Side-chain changes in a minibinder against a myxococcal PilZ domain

The target is a PilZ domain-containing protein from Myxococcia, and the sequence used here may be just one domain of it.

Target sequence: MQDIRSRKRQRRRYRVTVGPASWFTTDVCSGGFGTELMRVLPVRTVVEGSIHVKGTEVPFAGKVAWARPGEWRLNLRGRMGVHFTRIAPELAQLLDAGGDMSRAV

The site is built around a loop running from Pro69 to Arg77, with Glu36, Arg68, Gly78 and Arg79 on neighbouring strands. Arginines dominate its charge, while Pro69, Leu74 and Leu76 offer nonpolar surface. The binder is a helical protein of 76 residues.

Starting binder: QSRFAELSPGKRRAIRDAMIRAIQESPISEGKRQRWVARLRASDSQVPSIYREIVADEGAVEANRRFLAGARKVLQ

Predicted complex (target, then binder):
């Protein structure tokens, strides 16, 4: 099918834990994930946490690759992409097996 | 909860118009421009849903930036 030649993100919703915060992905692949936040982090911010995939909590490290702010006064969330810098090989396999990665994340 | 829906009708229209201007003045595909503007002209209630499409779109980063600047002026 269409997406094996380039890794593309798939619209999958997993829980991500970063310190006390819980985020939910809007899309994910072995290279990273996108998310929605009222307060996005600056580009290049180091992010460490875990992602819940198919009943397993898997640790990761990453950096914010891009960020698009929102407007809290209108309850409009921003968007943010995180590029993985460290993930367990089994997480990469799970994410690639279920999908692909877009060009930007 | 929709803070946009709680605005006065005049503010909702002004923010919708700011979004239309942002879309029209930004380098985005013509098909995307036409579809978004048509939905916004039909109803200002479309602002939150179209915002979610714009903020998710790599090709609409400038439109988002312009929209937020215009919306902030209305909110002052």
């Amino acid at each position: 099918m269409q997406d094996i030649r380039s890794r593309k993100r798939q619209r999958r919703r997993y829980r991500v834990t970063v310190g006390p915060a819980s985020w939910f992905t809007t899309d994910v692949c072995s290279g990273g994930f996108g998310t929605e936040l009222m307060r996005v982090l600056p580009v290049r911010t180091v992010v460490e946490g875990s992602i819940h995939v198919k009943g397993t909590e898997v640790p990761f490290a990453g950096k914010v690759a891009w960020a698009r702010p929102g407007e809290w006064r209108l309850n409009l969330r921003g968007r943010m992409g995180v590029h993985f810098t460290r993930i367990a090989p089994e997480l990469a396999q799970l994410l690639d097996a279920g999908g692909d990665m877009s060009r930007a994340v | 909860q929709s803070r946009f829906a709680e605005l006065s009708p005049g503010k909702r229209r002004a923010i919708r118009d700011a979004m239309i201007r942002a879309i029209q003045e930004s380098p985005i595909s013509e098909g995307k421009r036409q579809r978004w503007v048509a939905r916004l002209r039909a109803s200002d209630s479309q602002v939150p849903s179209i915002y979610r499409e714009i903020v998710a779109d790599e090709g609409a980063v400038e439109a988002n930036r312009r929209f937020l600047a215009g919306a902030r002026k209305v909110l002052q």

At the outset, binder Tyr51 and Val55 on helix 4 meet the target between Leu76 and Arg79, and Val55 also reaches Arg68. Helix 5 follows the target from Arg68 along the loop, using Val61, Phe67, Leu68, Arg72 and Leu75. Binder Arg3 and Ile15, on helices 1 and 2, both touch target Leu74.

All the structures and effects on binding described here are computed, not measured, and may be mistaken. Each design is made from the best one so far, the parent, and compared with it. Substitutions always refer to the binder.

Design 1. Val55Asp is predicted to be advantageous. The valine packs against target Arg79 and uses its backbone to hydrogen-bond with target Arg68. Aspartate gives up that hydrogen bond but keeps the packing and forms salt bridges with both arginines, which probably outweighs bringing a negative charge near target Glu36. Elsewhere, binder Arg72 no longer sits close to the like charge of target Arg73. This design becomes the parent.

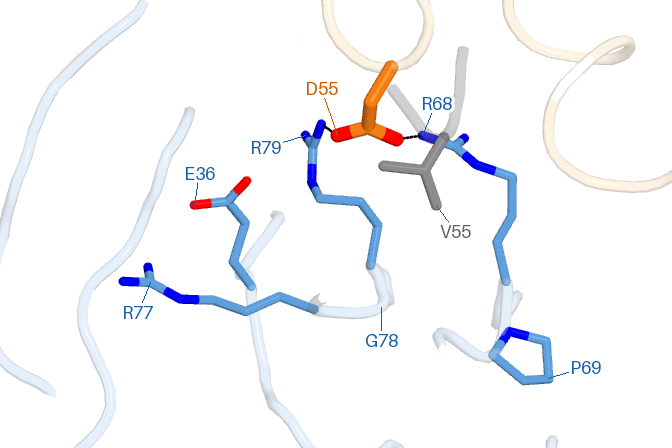
Val55Asp among target Glu36, Arg68 and Arg79, with the old side chain in gray, the new one in orange and the target's residues in blue. In every panel, a dashed line is a polar contact in that particular model; the description keeps to bonds found in a majority of the models.

Design 2. Ile15Leu, Val61Ile and Arg72His together make the binder much less likely to bind, by the model. Positions 15 and 61 keep their partners, target Leu74 and Arg68. Position 72 changes more: arginine forms a salt bridge with target Glu71 and a hydrogen bond to the backbone of Gly70, whereas histidine hydrogen-bonds to target Arg73. Binder Asp55 gains a backbone hydrogen bond to Arg68, but binder Phe67 comes off target Leu76. The lost contacts may matter, though no substitution can be singled out. The parent stays.

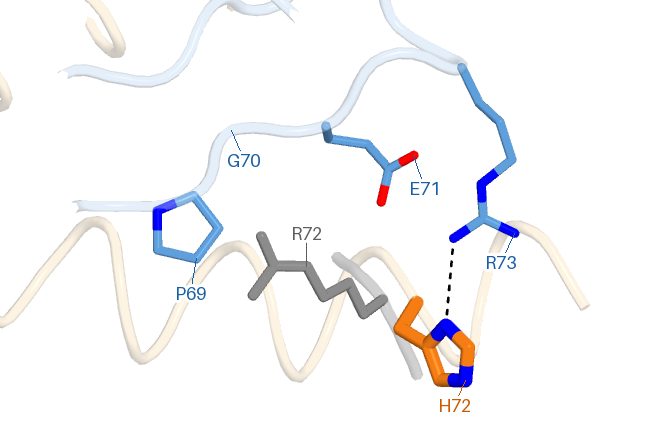
Arg72His beside target Gly70, Glu71 and Arg73.

Design 3. Asn64His is expected to hurt badly and is not kept. Asn64, on helix 5, has no steady contact in this parent. Histidine reaches target Arg68, while binder Val61 loses its packing on that residue, so the ring may be replacing a contact more than adding one. Binder Leu7 also meets target Leu74, and the Asp55 backbone bonds to Arg68. These changes do not account for so large a setback.

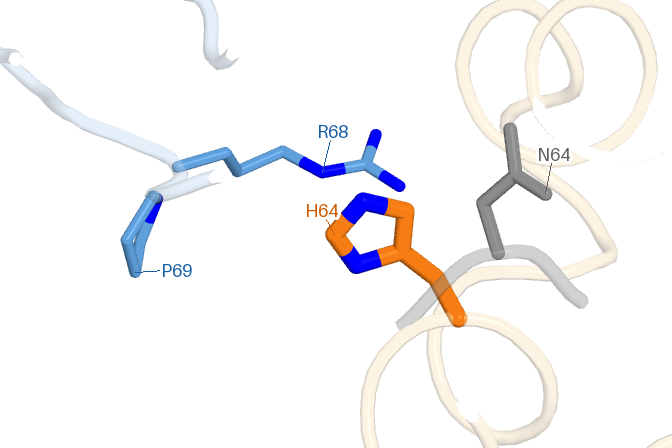
Asn64His near target Arg68 and Pro69.

Design 4. The combination of Phe4Leu, Tyr51Phe and Asp55Val is expected to help. Position 4 only grazes target Leu74 either way. Removing the hydroxyl at 51 costs a hydrogen bond to the backbone of target Arg77, but the ring now lies against Gly70 as well as Leu76. The restored Val55 trades the salt bridges for packing on target Arg68 and Arg79 and a backbone hydrogen bond to Arg68, and it removes the negative charge near Glu36.

Around them, binder Pro48 settles on target Leu76, Leu68 packs on Pro69, and Asn64 hydrogen-bonds to the Pro69 backbone, while binder Arg72 lets go of Gly70. My reading is a snugger, more nonpolar fit, for which no single substitution can take credit. This is the new parent, differing from the start only by Phe4Leu and Tyr51Phe.

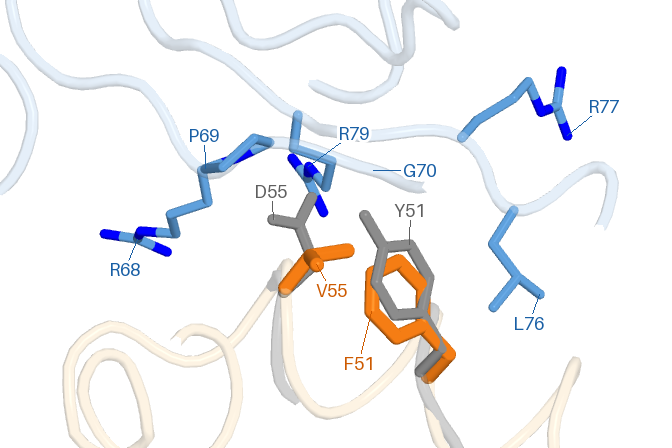
Asp55Val and Tyr51Phe with target Arg68, Gly70, Leu76 and Arg79, the old binder laid onto the new pose.

Design 5. With Phe51Arg, the binder is less likely to bind, by the model. Arginine still packs on target Leu76 and adds hydrogen bonds to the backbone of Pro69 and Arg77, but it loses the ring's contact with Gly70. Although binder Val55 picks up target Gly78, Ile15 leaves Leu74, Pro48 leaves Leu76 and Leu75 leaves Glu71. A long, positively charged side chain probably sits poorly in this arginine-rich site and loosens the surrounding packing. Phe51 stays.

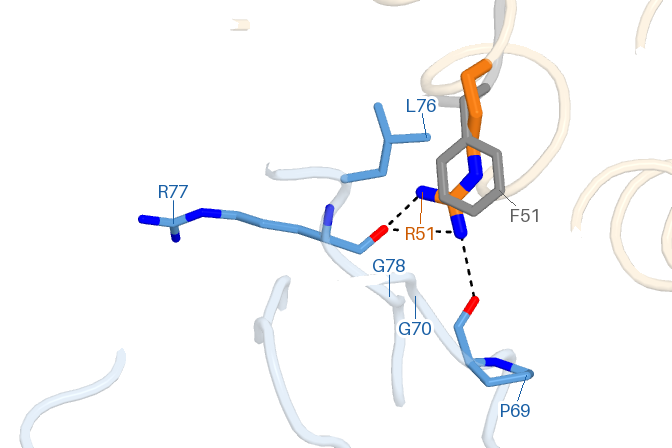
Phe51Arg among target Pro69, Gly70, Leu76 and Arg77.

Design 6. Val61Gln with Leu75Tyr is predicted to be severely damaging, and both are dropped. In the parent, Val61 rests on target Arg68, and Leu75 lies across target Glu71, Arg73 and Leu74. The variant has no reliable placement on the target, so its contacts cannot be read. A polar amide at 61 or a bulky ring at 75 could each disturb the seating of helix 5.

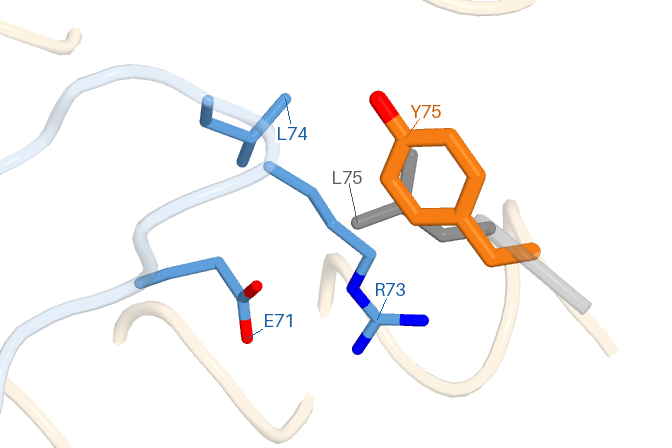
Leu75Tyr against target Glu71, Arg73 and Leu74, with the variant laid onto the parent's pose.

Design 7. Arg3Tyr leaves the binder far less likely to bind, by the model. The arginine packs on target Arg73 and Leu74; tyrosine keeps Arg73 but touches target Trp72 in place of Leu74. Taking a positive charge away from an arginine might seem attractive, yet this ring appears to favor a different fit against the loop. That shift is a possible cause, not a full explanation. Arg3 is retained.

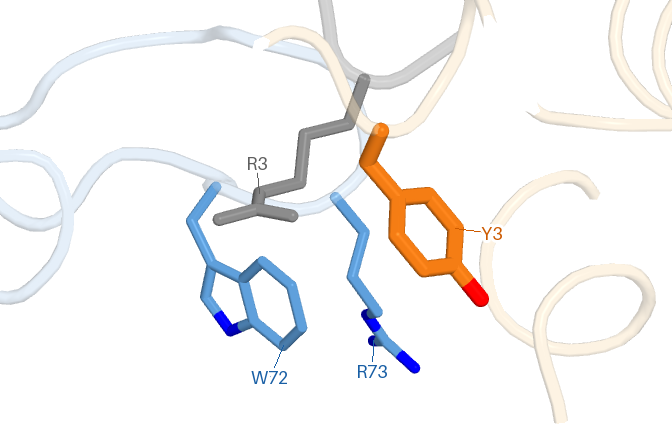
Arg3Tyr beside target Trp72 and Arg73, with the old binder laid onto the new pose.

Design 8. For Glu58Tyr, the prediction is heavy damage, so the parent stands. Glu58 lies in the loop between binder helices 4 and 5 and only brushes target Arg68, yet with tyrosine the model finds no convincing complex. So faint a contact does not explain the result. The acid may complement the target's positive charge from a distance, or help the binder loop hold its shape.

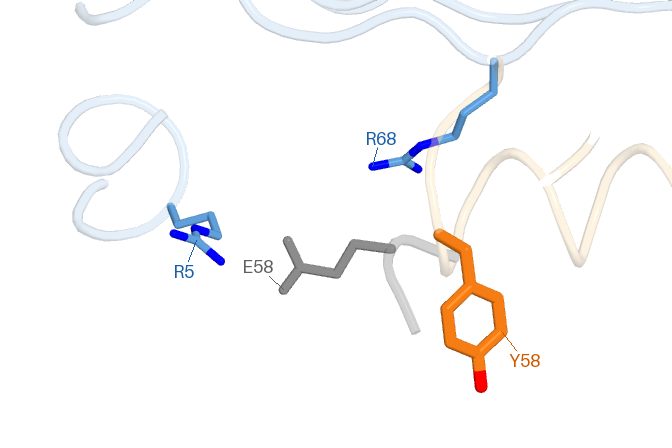
Glu58Tyr near target Arg5 and Arg68, with the variant laid onto the parent's pose.

Design 9. Ile15Asp is expected to hurt severely. Isoleucine makes a nonpolar contact with target Leu74, and with aspartate there is no dependable pose. A short, charged side chain is a poor partner for leucine, and the likely cost is burying a carboxylate with nothing to compensate it. Negative charge seems not to suit every part of this basic site. Ile15 remains.

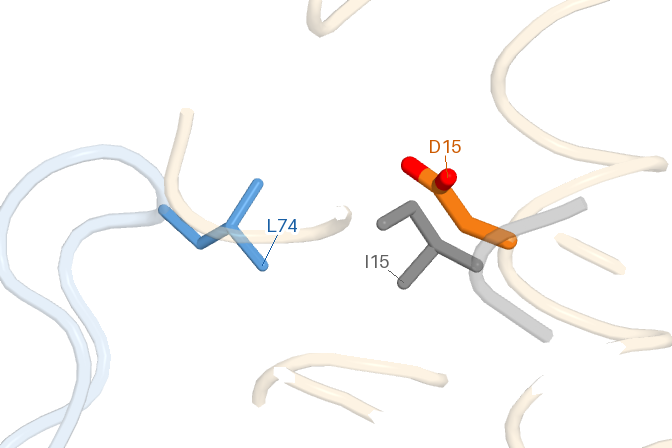
Ile15Asp facing target Leu74, with the variant laid onto the parent's pose.

Design 10. Arg3Phe, Phe51Asn and Asp57Glu are predicted to be tolerated as a set, with essentially no change. Unlike tyrosine, Phe3 preserves the arginine's packing on target Arg73 and Leu74, so a ring is not excluded here. Asn51 loses target Gly70 but holds Leu76 and hydrogen-bonds to the Arg77 backbone, as the original tyrosine does. Position 57 remains at the fringe of target Arg68, and binder Val55 gains Gly78. Gains and losses could be cancelling, and the parent is kept.

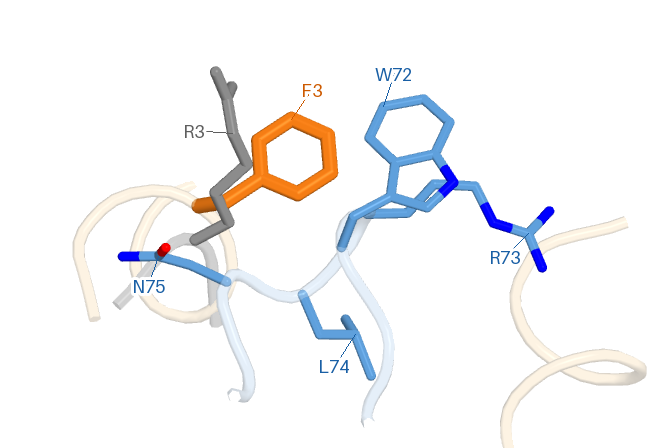
Arg3Phe along target Trp72, Arg73, Leu74 and Asn75.

Design 11. Val55Ala, Ala56Asn and Phe67Trp are together expected to hurt a great deal. Ala55 keeps the backbone hydrogen bond to target Arg68 but no longer packs on Arg68 or Arg79. Asn56 hydrogen-bonds to Arg79 where alanine packs against it, and Trp67 extends from target Leu76 to Leu74. Both valine and aspartate at 55 engage the arginines with their side chains, so losing that is a plausible cause, though the other substitutions may share the blame. None is carried forward.

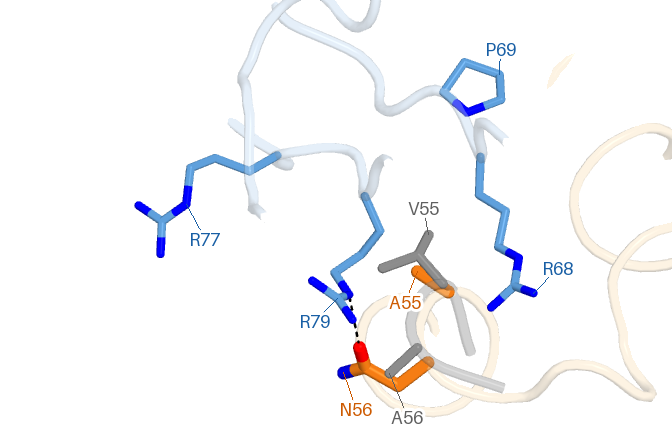
Val55Ala and Ala56Asn beside target Arg68 and Arg79.

Design 12. Combining Asp57Glu, Glu58Arg and Leu75Lys makes binding much less likely, by the model, and the parent is unchanged. No trustworthy pose emerges. In the parent, positions 57 and 58 lie just at the edge of target Arg68, while Leu75 packs on Glu71, Arg73 and Leu74. Since Glu57 appears in the tolerated design 10, suspicion falls on the new positive charges, each placed near a target arginine.

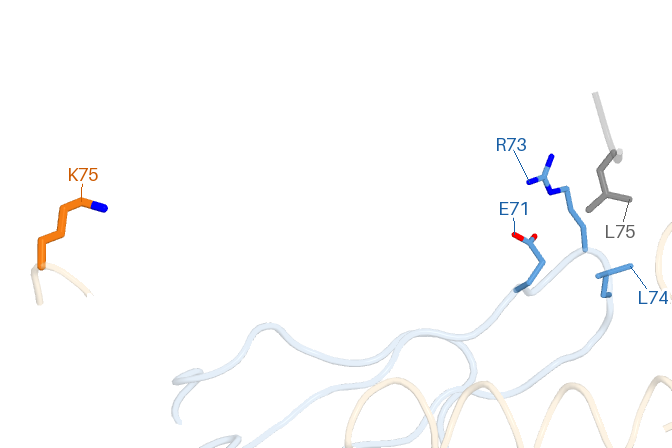
Leu75Lys by target Glu71, Arg73 and Leu74, with the variant laid onto the parent's pose.

Design 13. Glu58Leu, Phe67Leu and Leu68Phe are predicted to be highly damaging and are discarded. The parent has Phe67 on target Leu76 and Leu68 on Pro69 and Gly70; the variant cannot be placed with confidence. Swapping these neighbours preserves their nonpolar character, so shape may matter. However, the acid at 58 is also gone, and design 8 suggests that changing it could be enough.

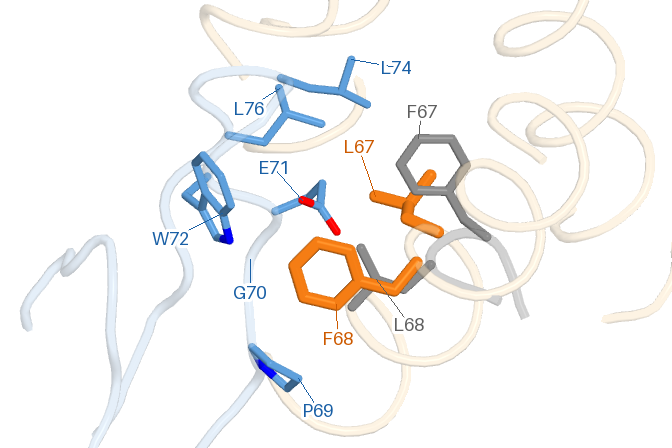
Leu68Phe and Phe67Leu near target Pro69, Gly70 and Leu76, with the variant laid onto the parent's pose.

Design 14. Pairing Glu58Lys with Phe67Glu is expected to hurt sharply, and the parent holds. The model gives no settled arrangement for the complex. Lysine reverses the charge near target Arg68, and glutamate replaces the ring that covers target Leu76 with a carboxylate. Either is a reasonable culprit, and this design cannot separate them.

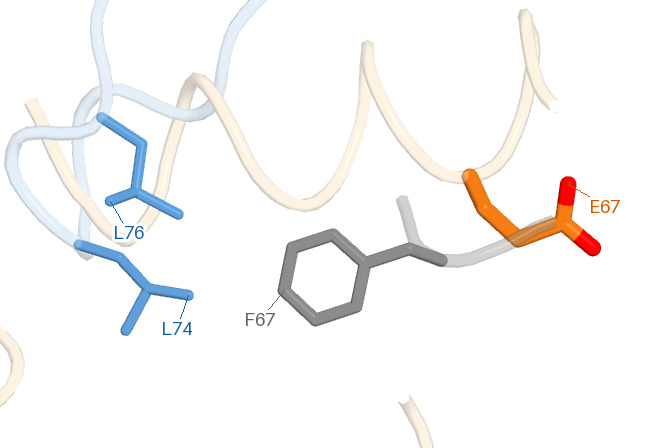
Phe67Glu near target Leu74 and Leu76, with the variant laid onto the parent's pose.

Design 15. A binder carrying Ile15Met and Leu68Glu is far less likely to bind, by the model, and is set aside. Ile15 normally meets target Leu74, and Leu68 meets Pro69 and Gly70, but the variant's position is too uncertain to assign contacts. Methionine is at least nonpolar. Glutamate looks the worse match, lacking a charged partner in that patch and lying near target Glu71, although its effect is not isolated.

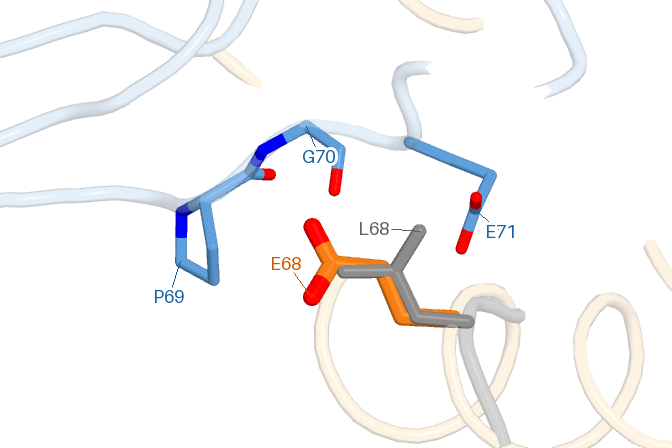
Leu68Glu beside target Pro69, Gly70 and Glu71, with the variant laid onto the parent's pose.

Design 16. Asn64His with Arg72Asp is predicted to be advantageous. Histidine keeps the asparagine's hydrogen bond to the backbone of target Pro69 and adds packing on Arg68 and Pro69. Binder Arg72, which in this parent hardly touches target Glu71 and Arg73, gives way to an aspartate that forms a salt bridge with Arg73.

Asn64His alone is strongly damaging in the prediction for design 3, but there position 64 has no hydrogen bond to Pro69. The difference may come from the changed parent, from Asp72, or from both. The pair is carried forward.

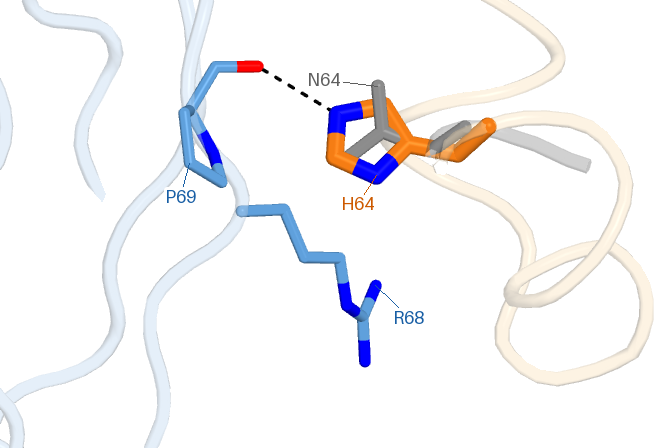
Asn64His against target Arg68 and Pro69.

Design 16 is the best overall. It carries Phe4Leu, Tyr51Phe, Asn64His and Arg72Asp, has a confidently modelled interface, and is predicted to be much more likely to bind than the starting design.

Final binder: QSRLAELSPGKRRAIRDAMIRAIQESPISEGKRQRWVARLRASDSQVPSIFREIVADEGAVEAHRRFLAGADKVLQ

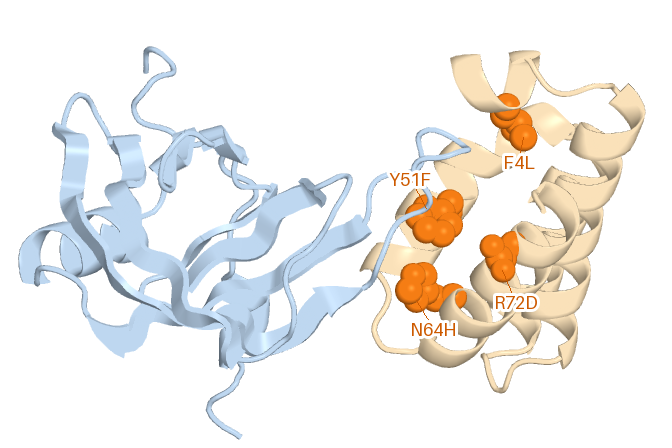
The final complex, with the target in pale blue, the binder in pale orange and the side chains that differ from the start as orange spheres.

The predictions favor nonpolar cover for the target's loop: binder Ile15 and Leu75 on target Leu74, Pro48, Phe51 and Phe67 on Leu76, and Leu68 on Pro69. Phenylalanine at 51 belongs to the best designs, although asparagine is tolerated in combination. Position 55 appears to need a side chain that engages target Arg68 and Arg79, by packing as valine does or by charge as aspartate does. In the final model, binder His64 both packs on Pro69 and bonds to its backbone, a fit that seems to depend on context. Opposite charges pair binder Asp72 with target Arg73, and binder Arg52 with target Glu36.

The predictions also favor keeping Glu58, since every design that replaces it fares badly. They argue against arginine at 51, tyrosine at 3 and aspartate at 15. Less certainly, because these come only in combinations, they argue against alanine at 55, acids at 67 or 68, and tyrosine or lysine at 75. Overall, they favor acids where a target arginine is within reach and well-fitted nonpolar side chains over its leucines and proline.